Biochemist: A phenylalanine ring sits among methionines, valines and acidic side chains at a helical site on our target, an ImpA N-terminal domain-containing protein from Pseudomonas.

The target sequence is: MSEVEGLITRLQQCADGFRLGHDVEAAMTMVQLIEAAQAVIDSAAPEQRQDWEALLGLMFECQQGQNWLALADYLQYECVELLRCVGIR

The starting minibinder, 67 residues long, is: LRRFRRRRNRRDTHVRIYLFRAIRLLVRKLRKALKEASSSSSSLSTLIRIKFLLFVIIQLYEKQLKQ

This is the structural model for those sequences.
């Protein structure tokens, strides 16, 4: 519970970093948070793992296109929602 | 004087530390992916995460060069 909640808080802070224009620093933090999120998702249901893979693909497209605001939205909303669903179980 | 010198070193050290950590993480993930490939357990999420890390390394390297 508190570990997933801490990860959610850090994801939201990371999204704020992207929105403030600190895209390089936020991107390195994002990679670390994605690794921590993967460890949580590894124990999730197959459908949740599939959703995570699709989400990662969309987020990578944002990074490639330097669409930092869309990437921030994915971190703050879609990633957080998925982690909350996994943590409730 | 000491504080001024420490701040300058911290900025240079931040970029170098991030780049070093990113490279070490990349090497670890590549070794893991190669091991998983030989055991037929590779996942799409692992490959995408490696791509994320590669792009971050490129960004850090470009930032280092512009200094």

What kind of evidence do we have about this pair?

Structural biologist: The structures, and each change's effect on binding, are computed rather than measured. Every trial is compared with the parent, meaning the best design so far.

Biochemist: The first trial is V15R, in the binder's first helix. What does Val15 touch?

Structural biologist: The starting design has no reliable placement on the target, so its contacts are unknown. Predicted binding is essentially unchanged by the swap. Arg15 finds no consistent partner on the target, which may be why the added charge matters so little. The parent keeps valine.

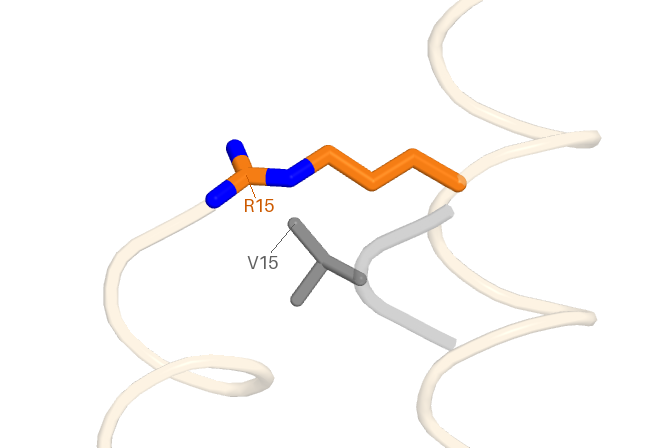
V15R, with the old binder laid onto the new pose, the old side chain gray and the new one orange; target residues, blue in close-ups, are too distant to appear. In every panel, a dashed line is a polar contact in that particular model; the description keeps to bonds found in a majority of the models.

Biochemist: What about L53D, in the second helix?

Structural biologist: The partners of the binder's Leu53 are undefined at this stage. With aspartate, predicted binding is reduced and the placement stays uncertain. Aspartate is charged and a poorer helix former than leucine, and either property could be responsible.

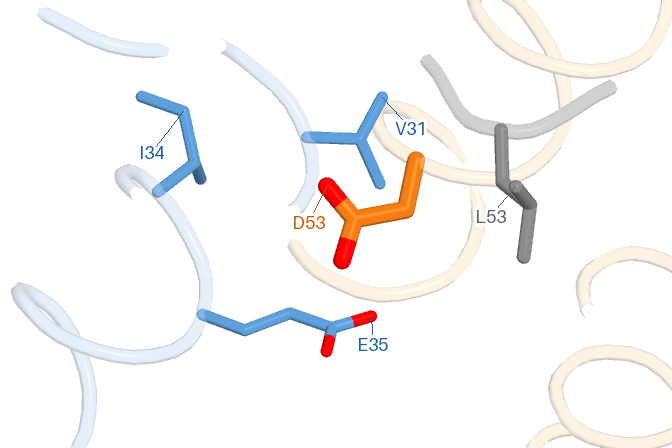
L53D, shown with the target's Val31, Ile34 and Glu35.

Biochemist: R49G removes a binder side chain altogether. What follows?

Structural biologist: I cannot assign contacts to Arg49 here, but predicted binding is reduced without it. The variant has no settled position either. Glycine may loosen the second helix, and it also removes a positive charge that could suit this acidic target.

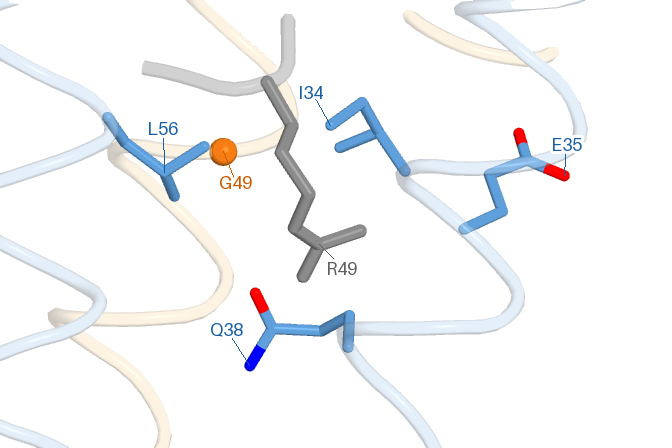
R49G, with target residues Ile34, Glu35, Gln38 and Leu56.

Biochemist: And F55Y, which adds a hydroxyl to a ring on that helix?

Structural biologist: What the binder's Phe55 meets is unclear, and predicted binding is about the same with tyrosine. The complex remains unresolved. The hydroxyl seems tolerated, but the change is not kept.

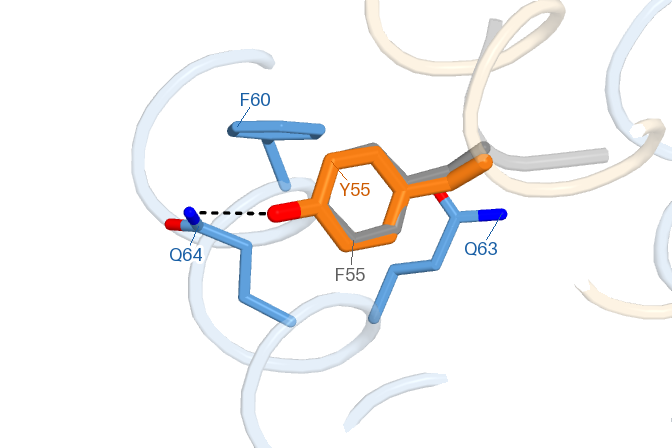
F55Y beside the target's Phe60, Gln63 and Gln64.

Biochemist: F52Y makes the same substitution one turn earlier. How does it fare?

Structural biologist: The binder's Phe52 likewise has no assignable partners. Here predicted binding is reduced. With no trustworthy arrangement for Tyr52, I can only suggest that extra bulk or polarity is unwelcome at this position.

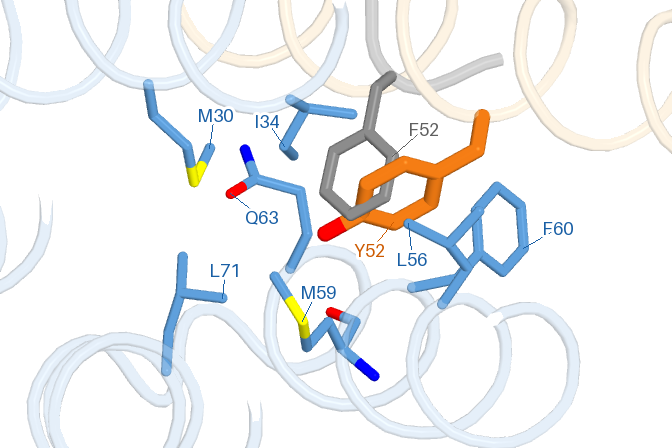
F52Y among target residues including Met30, Ile34, Phe60 and Gln63.

Biochemist: Back on the first helix, what does Y18I do?

Structural biologist: It replaces the binder's Tyr18, whose contacts are uncertain, with a smaller, branched side chain. That leaves predicted binding effectively unchanged, and the binder still lacks a clear position. The ring appears dispensable in this background, though the parent retains it.

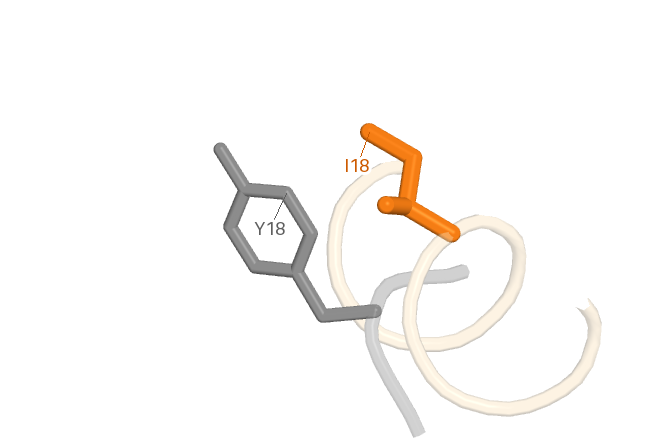
Y18I, with the old binder overlaid on the new pose and no target residue near enough to draw.

Biochemist: What happens with V56R, in the second helix?

Structural biologist: The surroundings of the binder's Val56 are not established in this parent. Arginine reduces predicted binding. No dependable complex emerges to explain that, although a long, charged side chain could be hard to fit where a compact one sits.

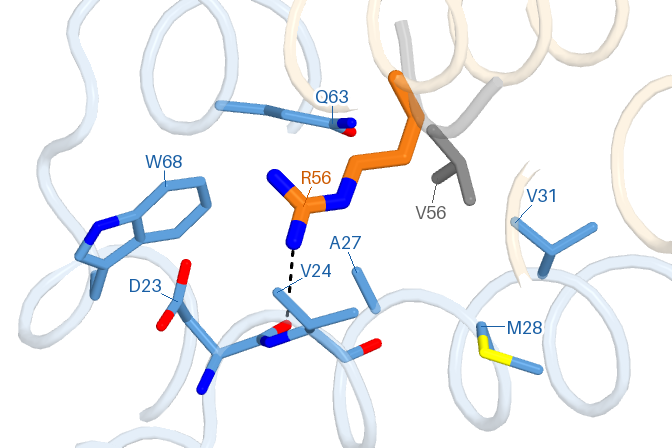
V56R, with target residues including Ala27, Met28, Val31 and Trp68.

Biochemist: How about L44N, near the start of that helix?

Structural biologist: I have no firm contacts for the binder's Leu44. Predicted binding stays about level with asparagine, and the docking remains ambiguous. This design apparently does not rely on a hydrophobic side chain there. The parent stays as it is.

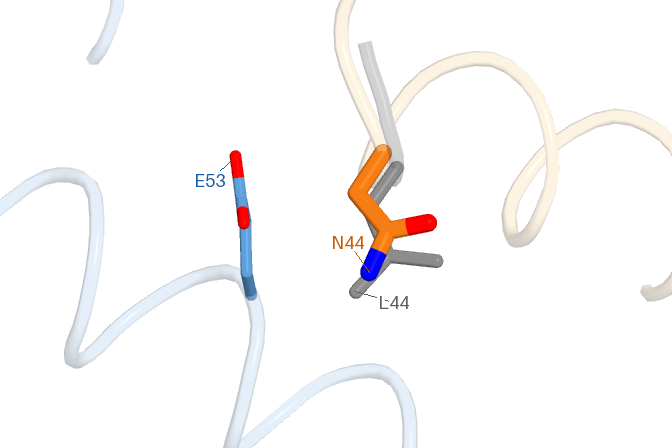
L44N next to the target's Glu53.

Biochemist: One turn along comes I48K. What is the result?

Structural biologist: The binder's Ile48 cannot be placed against the target either, but predicted binding is reduced when lysine replaces it. Losing a nonpolar surface or adding a charge might be the cost; the variant's position is too uncertain to tell.

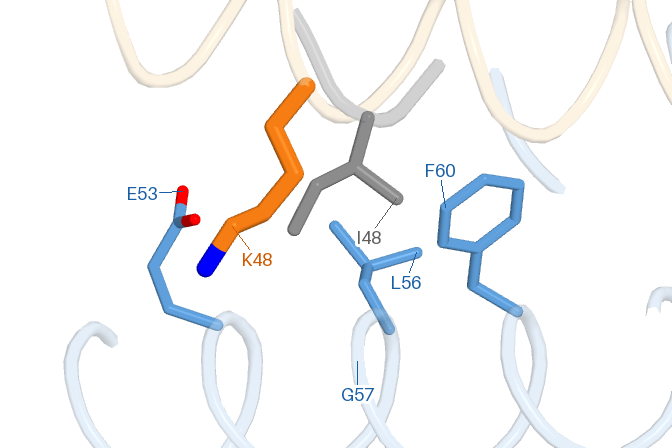
I48K, with the target's Glu53, Leu56, Gly57 and Phe60.

Biochemist: F55Q trades the binder's Phe55 for a polar amide. What does that do?

Structural biologist: The ring's partners are still unknown, and predicted binding is roughly unchanged without it. Gln55 brings no clear placement and is not adopted. Since tyrosine is also neutral, the position seems permissive, at least in the starting design.

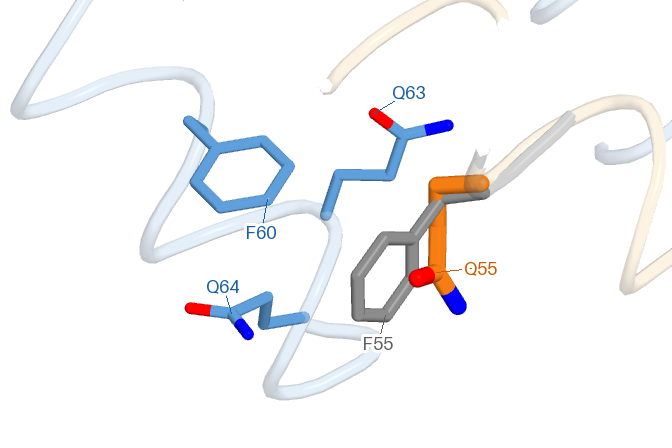
F55Q, shown with target residues Phe60, Gln63 and Gln64.

Biochemist: S45A removes a hydroxyl early in the second helix. How does it compare?

Structural biologist: The binder's Ser45 has no defined contacts. With alanine, predicted binding is improved, and this design becomes the parent. The binder now takes a definite position, with Ala45 resting against the target's Glu53. Alanine favors helices more than serine does, so it may steady the helix where it emerges from a run of serines.

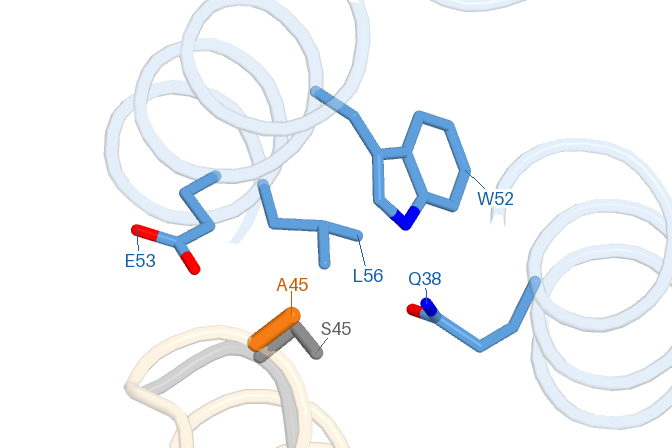
S45A, with the target's Gln38, Trp52, Glu53 and Leu56.

Biochemist: On that parent, what does A22K do in the first helix?

Structural biologist: The binder's Ala22 makes no lasting contact with the target. Lysine improves predicted binding and is carried forward with S45A. Lys22 lies against the target's Met28, probably because its long hydrocarbon stem spans a gap that a methyl group cannot.

Other contacts shift too. The binder's Gln59 now meets target Trp68, and its Lys63 meets target Val24. Meanwhile, binder Tyr18 loses both its packing against target Met28 and its hydrogen bond to that residue's backbone, and binder Lys29 leaves target Glu35. The benefit may come partly from this rearrangement.

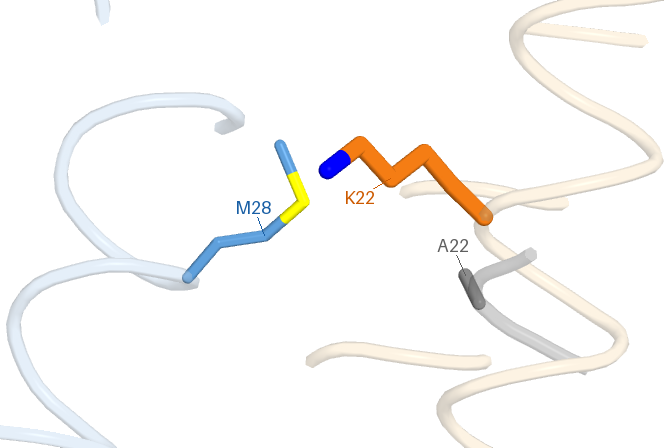
A22K and the target's Met28, with the old binder laid onto the new pose.

Biochemist: What about L53T? Does the binder's Leu53 have a partner now?

Structural biologist: Yes, it sits against the target's Val31. Predicted binding is greatly reduced with threonine, and the binder no longer holds a reliable position. Threonine is shorter, more polar and less suited to a helix. Together with the aspartate result, this suggests that the position needs leucine's nonpolar reach, its helical preference, or both.

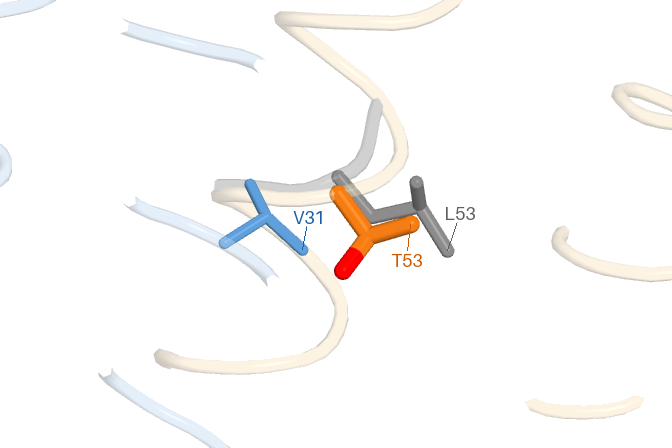
L53T beside the target's Val31.

Biochemist: How does V56R behave in the current parent?

Structural biologist: Here the binder's Val56 nestles among the target's Ala27, Met28 and Val31. Arginine sharply reduces predicted binding, and the defined docking is lost. That nonpolar patch probably has little room for a long side chain and little to offset a buried charge, which would fit the loss in both backgrounds.

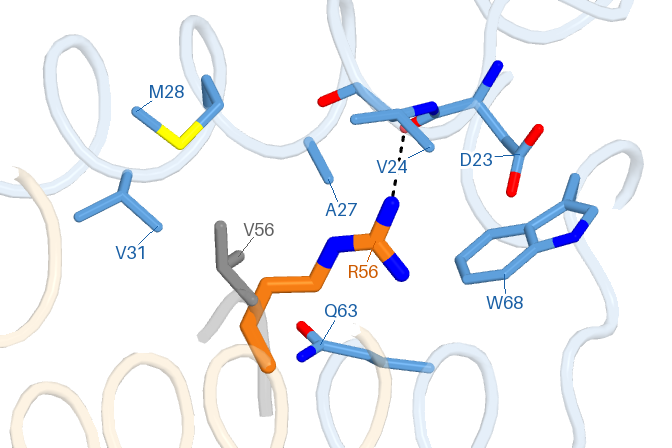
V56R amid target residues including Val24, Ala27, Met28 and Val31.

Biochemist: F52I puts a branched aliphatic side chain in place of the binder's Phe52. What is the ring touching, and what happens?

Structural biologist: It touches the target's Met30, Ile34, Met59, Phe60 and Gln63. Predicted binding is greatly improved with isoleucine, so F52I joins the parent. Ile52 fits against target Ile34 and Phe60, and its backbone forms a hydrogen bond with target Gln63.

Along the helix, binder Leu44 takes over from Ala45 in touching target Glu53, and binder Ile48 reaches target Gly57. The binder's Gln59 gives up a hydrogen bond to target Gln63 and gains one to the backbone of target Asp23. My inference is that a smaller hydrophobic side chain lets the whole helix seat better, which also fits the loss with the bulkier tyrosine.

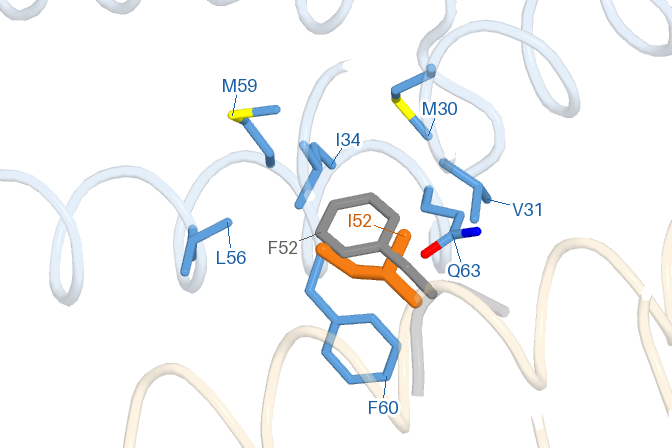
F52I, with target residues including Met30, Ile34, Phe60 and Gln63.

Biochemist: And V56T, which exchanges one methyl group for a hydroxyl?

Structural biologist: The binder's Val56 still lies against target Ala27, Met28 and Val31. With threonine, predicted binding is practically unchanged, so valine stays. Thr56 keeps those contacts and adds a hydrogen bond to target Gln63.

Elsewhere, binder Lys29 gains a salt bridge to target Glu35, while binder Arg49 loses its salt bridge and packing there. Binder Gln59 gains a hydrogen bond to target Gln63 and loses one to the side chain of target Asp23. Threonine's valine-like shape probably preserves the fit, and the polar exchanges may roughly cancel.

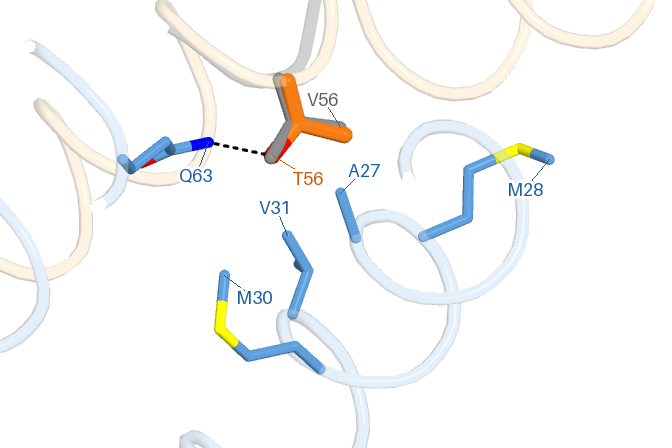
V56T, with the target's Ala27, Met28, Met30, Val31 and Gln63.

Biochemist: Which design comes out best overall?

Structural biologist: The one carrying A22K/S45A/F52I. Its predicted binding is greatly improved over the start, and its interface is modelled with confidence.

Its sequence is: LRRFRRRRNRRDTHVRIYLFRKIRLLVRKLRKALKEASSSSSSLATLIRIKILLFVIIQLYEKQLKQ

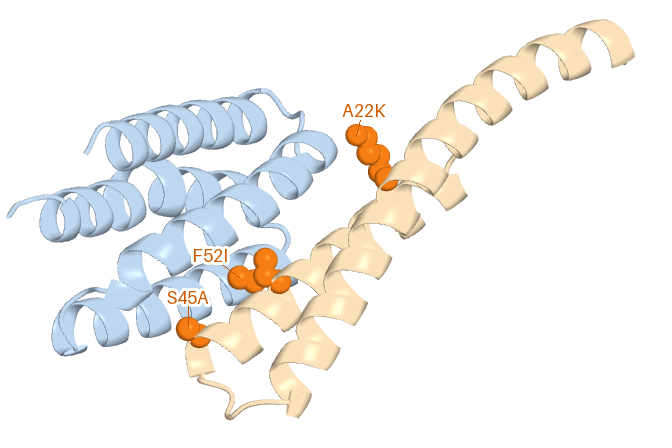
The final complex, with the target pale blue, the binder pale orange and the side chains changed by A22K/S45A/F52I as orange spheres.

Biochemist: So what does this target want from a binder?

Structural biologist: The predictions favor a helix that lays aliphatic side chains along the target's nonpolar surface. At the center, the binder's Ile52 meets target Ile34 and Phe60, its Leu53 meets Val31, and its Val56 meets Ala27, Met28 and Val31. Position 52 does best with a moderately sized hydrophobic residue, 53 with leucine, and 56 with a compact, branched one, either valine or threonine. Binder Ile48 extends the strip over target Leu56 and Gly57. Binder Phe55 touches target Phe60, Gln63 and Gln64, and binder Leu44 touches target Glu53, though both tolerate substitution in the starting design.

Around that core, the models favor long side chains. Binder Arg49 forms a salt bridge with target Glu35 and a hydrogen bond with Gln38, while binder Lys22 reaches from the first helix to target Met28. Toward the binder's C terminus, Gln59 hydrogen-bonds to target Asp23 and touches Trp68, and it joins binder Leu60 and Lys63 around target Val24, although no trial varies those three positions. Alanine is preferred to serine at binder position 45, possibly for helix stability.

For predicted binding, the things to avoid on the binder are lysine at 48, glycine at 49, an aromatic ring at 52, short polar or acidic residues at 53, and arginine at 56.